Target, the ribonuclease P protein component from Bacillales: MQRRLRLTNRRDFQTVYRWGKSAANSQFVVYYRRNPNTERFRLGISASKKLGNAVVRNRLRRQIKEIVRLHVDQIQPQHDVIIIARKPSTAQDYWQMEKSLLHVLKRAGLLAGRR

Starting nanobody, numbered sequentially along the chain: EVQLVESGGGLVQPGGSLRLSCAASGRTSDILQMAWFRQAPGQEREFVAGISLTDGSTLYADSVRGRFTNSRDNSKNTLYLQMNSLRAEDTAVYYCAALRYALPYGYIYDEDFDYWGQGTLVTVSS

Here is the predicted structure of the unmutated complex.
Amino acid sequence: MQRRLRLTNRRDFQTVYRWGKSAANSQFVVYYRRNPNTERFRLGISASKKLGNAVVRNRLRRQIKEIVRLHVDQIQPQHDVIIIARKPSTAQDYWQMEKSLLHVLKRAGLLAGRR
Amino acid sequence: EVQLVESGGGLVQPGGSLRLSCAASGRTSDILQMAWFRQAPGQEREFVAGISLTDGSTLYADSVRGRFTNSRDNSKNTLYLQMNSLRAEDTAVYYCAALRYALPYGYIYDEDFDYWGQGTLVTVSS
């Protein structure tokens, strides 16, 4: 995922959490907020220390980034988006995680048509 | 970093009342949801009551609805739990928990919370 497509600083996360909207399923929470200053979207990923050690958390982050990257054309532009991994996501393989992520993004209204 | 300190636990007779406090300190502007959980000996920790700090909405476990009330001091980062009509089954260690975002209704579990207090013991016994 390119650096300019990432939410990385604490203030941006806090803004999305405070003023954004959310949707959830058993594996993920997604927070999102309109951001007209970006052509695509900016992605933040939150994987709390309670999910496991650094190996587990880094694997989750990598898999989430890859899934989002492969679906970038389907994701609604001009948003800041935070994906929060919940404990049940740690038991998912890649394909289960992809299905769950797309499901929660659809619940959030963040899935658009392909171009 | 956020620190949570519970207080107000104690021994009370059935039918009595108790008020718990949870004082938050540190980077408290990050906190957008707070909750009370409790754990009786040999039991799993269970949700008691929660409050979203973005819209003030509250949620209660069925076992305490109508008897317990969450409230918050707007000038302080302190969450209160007013416990009325206490019963023996309310005996537990009560924990305050906090989160940097708010979980949607129906999705609040202890494993989602990042910050925890040390707990305060409530004993309901005649």

All structures and binding outcomes here were computed, not measured.

## Step 1

The binder received tryptophan in place of Tyr101 and asparagine in place of Tyr107, both in CDR3. Tyr101 had rested against target Tyr17, Tyr31 and Ile84. Tyr107 had lain against target Ala24, Asn25 and Arg86, hydrogen-bonding to target Arg107 and, through its backbone, to Arg86.

With this pair, predicted binding suffered badly, and the parent sequence stayed. No reliable pose emerged. Either tyrosine's fit may have mattered.

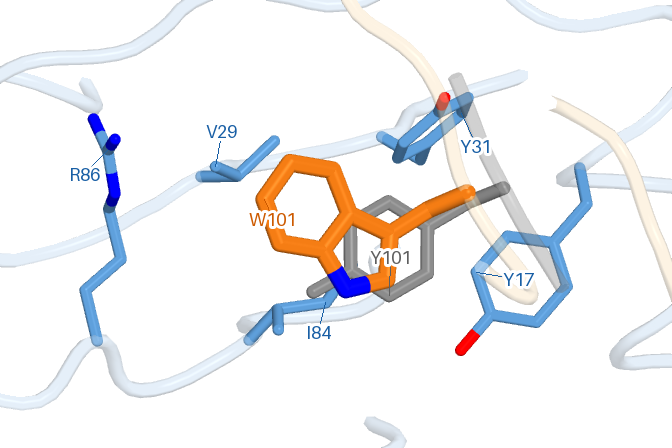
Tryptophan (orange) in place of Tyr101 (gray), with target Tyr17, Val29, Tyr31, Ile84 and Arg86 (blue). Here and below, any dashes link polar atoms that lie close in one sampled model; the description keeps to bonds found in a majority of the models.

## Step 2

Asparagine went in place of CDR3 Arg100, which had grazed target Tyr17 and Ser46.

The variant led to a large loss of predicted affinity and was dropped. It could not be placed confidently, which arginine's faint contacts did not explain.

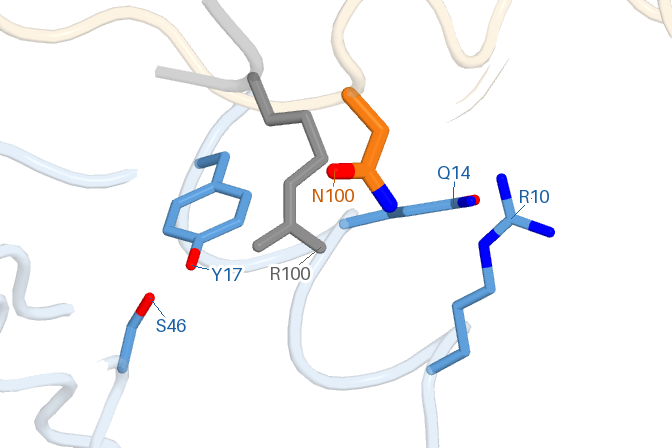
Asparagine in place of Arg100, with target Arg10, Gln14, Tyr17 and Ser46.

## Step 3

Arginine went in place of Ser52 (CDR2) and glutamate in place of Tyr105 (CDR3). Neither old residue had a steady target contact.

Carrying both, the binder was predicted to attach more firmly and became the parent sequence. Neither new residue engaged the target steadily, and binder Phe113 lost its backbone hydrogen bond to target Lys50. These contacts left the gain unexplained.

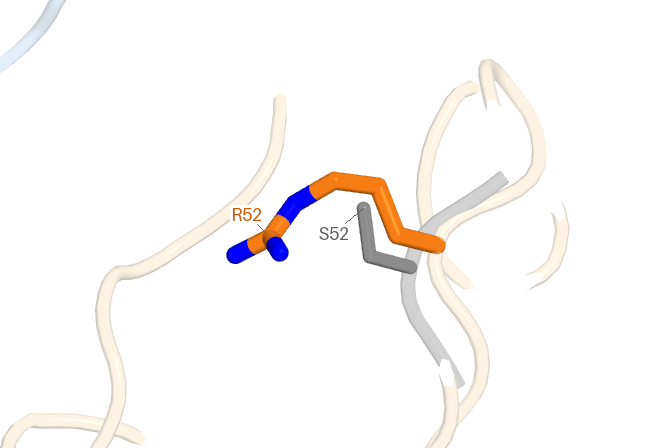
Arginine in place of Ser52, with no target residue close enough to draw.

## Step 4

Phenylalanine went in place of CDR3 Tyr109, which had brushed target Arg86.

The variant showed essentially unchanged predicted binding and was not kept. The light contact persisted, suggesting that the hydroxyl contributed little.

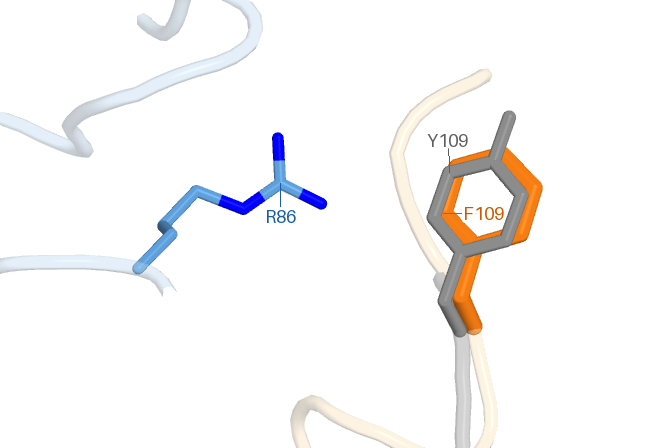
Phenylalanine in place of Tyr109, with target Arg86.

## Step 5

Glycine went in place of CDR3 Leu103, which had just reached target Val29.

Computed against the parent sequence, the outcome was strongly negative for binding, so leucine stayed. No dependable pose was found. Glycine may have made the loop too flexible to hold its shape.

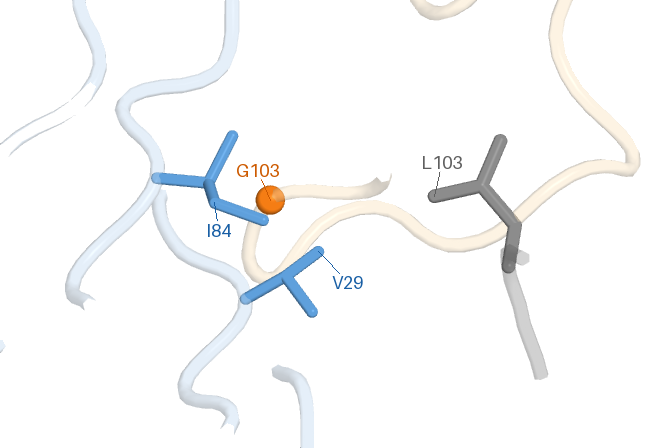
Glycine in place of Leu103, overlaid on the earlier pose, with target Val29 and Ile84.

## Step 6

Asparagine again went in place of Arg100, which now grazed target Gln14 and Tyr17.

The predicted call this time was enhanced binding, and the variant became the parent sequence. Asn100 only brushed target Tyr17. Shedding a positive charge might suit this basic target, but the contrast with step 2 suggested that any benefit depended on binder Arg52, Glu105 or both.

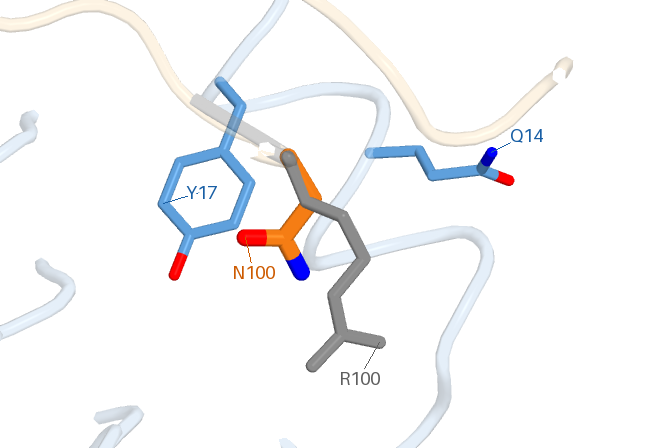
Asparagine in place of Arg100, with target Gln14 and Tyr17.

## Step 7

The binder took valine in place of Ile31 (CDR1), isoleucine in place of Leu103 and phenylalanine in place of Tyr109. Ile31 had no steady contact, while Leu103 and Tyr109 had grazed target Val29 and Arg86, respectively.

As for predicted binding, it was about the same, and the parent sequence stayed. Val31 and Ile103 made no lasting contact, and Phe109 grazed Arg86. Binder Tyr107 lost its hydrogen bond to the target Ala24 backbone and its packing against Arg86, apparently at little net cost.

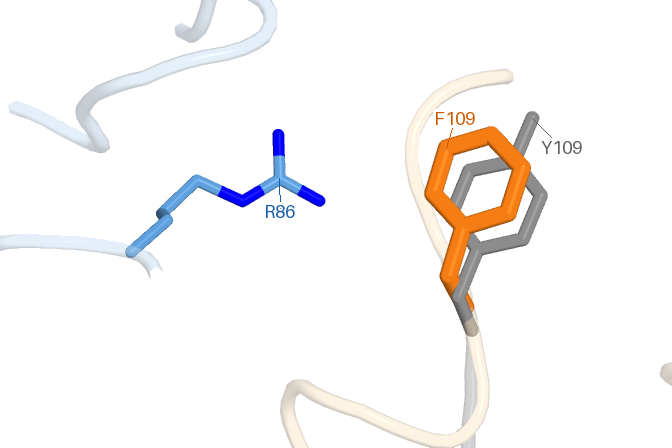
Phenylalanine in place of Tyr109, beside target Arg86.

## Step 8

Phenylalanine alone went in place of Tyr109, still at the edge of target Arg86.

The variant came out near parity in predicted affinity and was set aside. The ring still only skimmed Arg86, so the hydroxyl again seemed dispensable.

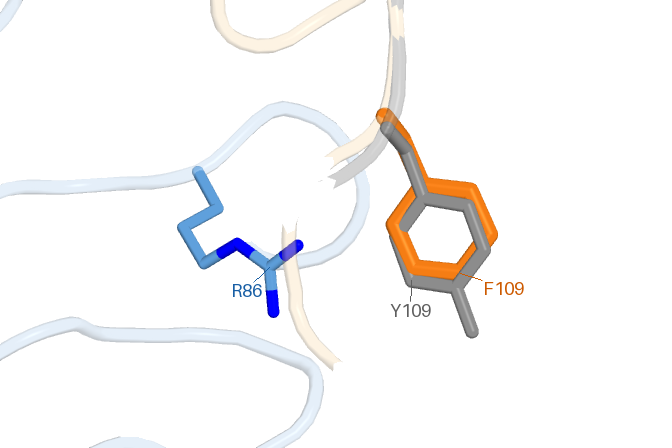
Phenylalanine in place of Tyr109, near target Arg86.

## Step 9

CDR1 took glutamate in place of Asp30 and glutamine in place of Leu32, while CDR3 took asparagine in place of Tyr107. Asp30 had salt-bridged target Arg10 and hydrogen-bonded to Gln14. Leu32 had leaned on target Tyr17 and Arg18, and Tyr107 had engaged target Ala24, Asn25, Arg86 and Arg107.

Carrying these, the binder was expected to attach far less firmly and was dropped. Glu30 kept the salt bridge and lay against Gln14, while Gln32 met Tyr17 and hydrogen-bonded to its backbone. Asn107 held no steady contact. Binder Thr54 left target Arg18, though binder Phe113 regained target Lys50. Losing the broad tyrosine ring was a plausible cause, but was not isolated.

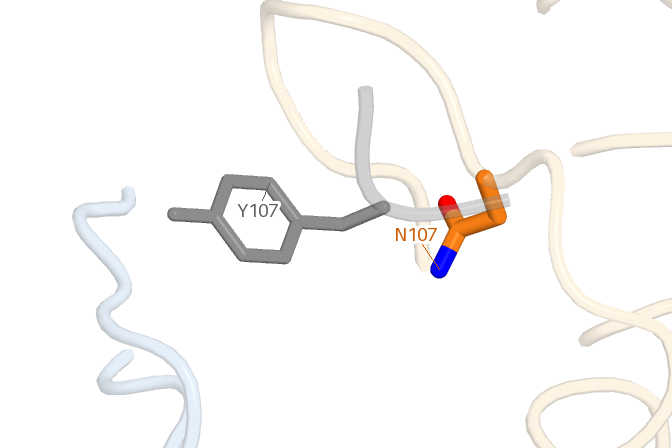
Asparagine in place of Tyr107, with the old binder overlaid on the new pose and no target residue near enough to draw.

## Step 10

Valine went in place of Ile31, which had no steady target partner, and phenylalanine in place of Tyr109, which had brushed target Arg86.

This variant showed roughly unchanged modelled binding and was not adopted. Contacts at both positions stayed as before, consistent with mild trimming outside the core interface.

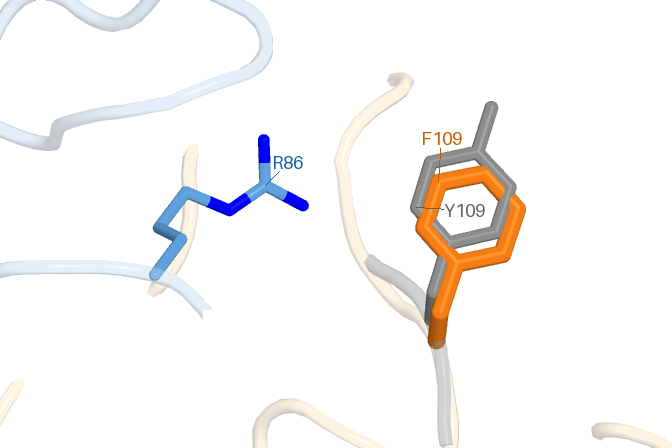
Phenylalanine in place of Tyr109, alongside target Arg86.

## Step 11

CDR3 took isoleucine in place of Leu103, aspartate in place of Gly106 and phenylalanine in place of Tyr109. Leu103 had grazed target Val29, Tyr109 had grazed target Arg86, and Gly106 had no steady contact.

Computed against the parent sequence, the outcome was positive for binding, and all three were carried forward. Phe109 now packed against target Arg86 and Pro88, Ile103 brushed Val29 and Arg86, and Asp106 had no steady partner. In CDR1, Ser29 and Asp30 gained backbone hydrogen bonds to target Arg18 and Gln14, respectively. Binder Thr54 left target Arg18, and binder Tyr107 left target Ala24.

The other two replacements had brought no gain alongside Val31 in step 7, so Asp106 may have reshaped the loop or complemented the target's positive charge. It was never tried alone.

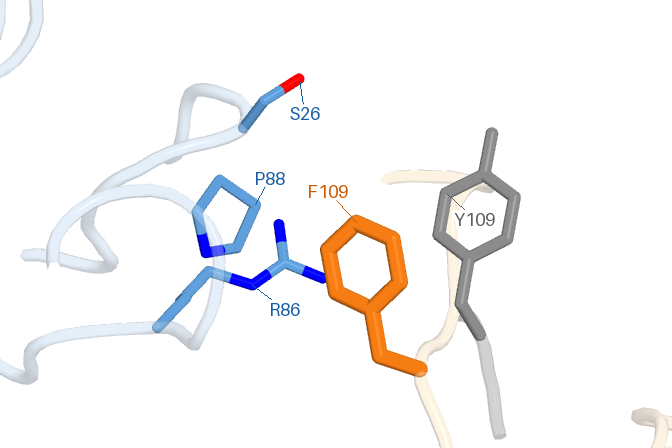
Phenylalanine in place of Tyr109, with target Ser26, Arg86 and Pro88.

## Step 12

CDR3 took tyrosine in place of Ile103, glutamate in place of Asp112 and isoleucine in place of Phe113. Ile103 had brushed target Val29 and Arg86, Asp112 had salt-bridged Arg86, and the Phe113 backbone had hydrogen-bonded to target Lys50.

With these replacements, predicted binding suffered severely, and none was kept. No trustworthy pose remained. Crowding at 103, an overlong acid at 112 or lost loop support at 113 could each have contributed.

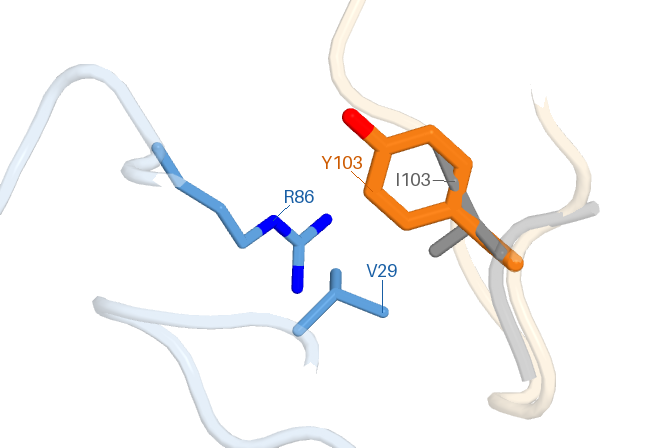
Tyrosine in place of Ile103, with target Val29 and Arg86.

## Step 13

CDR1 took leucine in place of Asp30, and CDR3 took valine in place of Ala102 and glutamate in place of Asp110. Asp30 had held target Gln14 by packing and a backbone hydrogen bond. The Ala102 backbone had bonded to target Tyr31, and Asp110 had grazed target Lys50.

The variant gave a loss of predicted affinity and was dropped. Leu30 still lay against Gln14 but lacked the hydrogen bond, while Val102 and Glu110 preserved the old contacts. Losing that bond, or a negative charge near target arginines, may have been responsible.

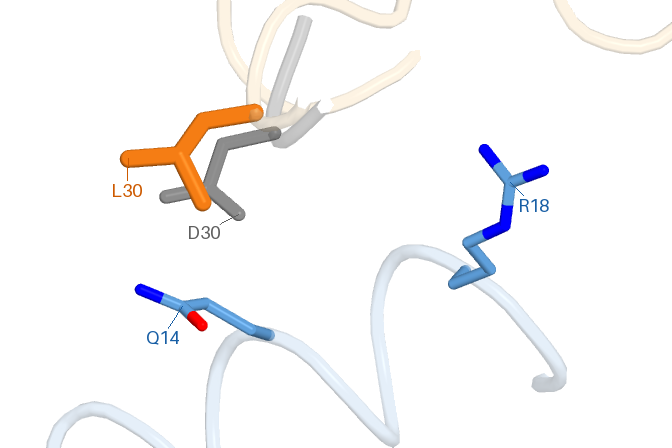
Leucine in place of Asp30, with target Gln14 and Arg18.

## Step 14

CDR3 took arginine in place of Asn100, proline in place of Tyr101 and alanine in place of Phe109. The Asn100 backbone had hydrogen-bonded to target Gln14. Tyr101 had sat against target Tyr17, Tyr31 and Ile84, and Phe109 against target Arg86 and Pro88.

Carrying these, the binder was predicted to attach much less firmly, and the parent sequence stayed. The pose was unresolved. Stripping two aromatic rings, constraining the backbone and restoring a positive charge were all possible causes.

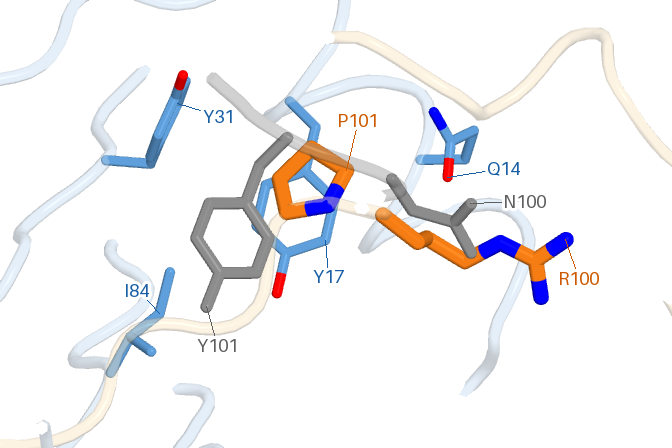
Proline in place of Tyr101 and arginine in place of Asn100, overlaid on the earlier pose, with target Gln14, Tyr17, Tyr31 and Ile84.

## Step 15

Leucine alone went in place of Tyr101, which had nestled against target Tyr17, Tyr31 and Ile84.

The variant showed greatly reduced predicted binding and was dropped. It had no reliable pose. Hydrophobicity alone seemed insufficient, as this patch probably favored tyrosine's flat ring or hydroxyl.

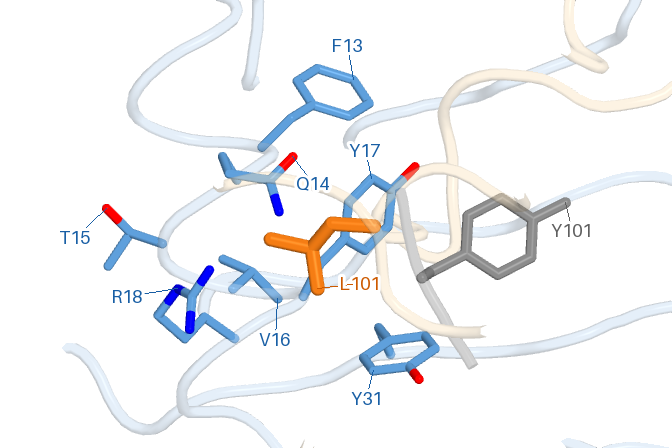
Leucine in place of Tyr101, overlaid on the earlier pose, with target residues including Gln14, Tyr17, Arg18 and Tyr31.

## Final design

The best design came from step 11, with far better predicted binding than the start. It carried Arg52, Asn100, Ile103, Glu105, Asp106 and Phe109.

Final sequence: EVQLVESGGGLVQPGGSLRLSCAASGRTSDILQMAWFRQAPGQEREFVAGIRLTDGSTLYADSVRGRFTNSRDNSKNTLYLQMNSLRAEDTAVYYCAALNYAIPEDYIFDEDFDYWGQGTLVTVSS

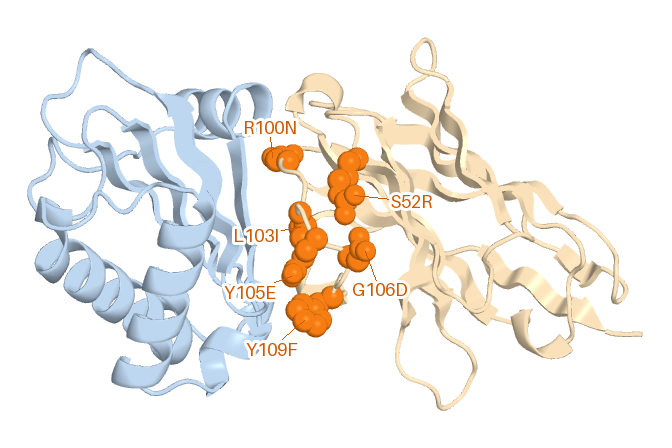
The final complex, with the target pale blue, the binder pale orange and changed side chains as orange spheres.

The predictions favored aromatic packing supported by acidic side chains. Binder position 101 did best as tyrosine, against target Tyr17, Tyr31 and Ile84. Target Arg86 was a hub, salt-bridging binder Asp112 and, in the final model, Glu105. It also met the binder's Tyr107 backbone and Phe109 ring, although phenylalanine alone brought no gain.

In CDR1, the favored residues were aspartate at 30, against target Gln14, and leucine at 32, against target Tyr17 and Arg18. Backbone hydrogen bonds from binder positions 29, 100, 102 and 113 suggested that loop shape mattered too.

The predictions argued most directly against leucine at 101 and glycine at 103, where leucine or isoleucine served. Asparagine at 107 was disfavored but only tried in combinations, and asparagine at 100 was favored only once Arg52 and Glu105 were present.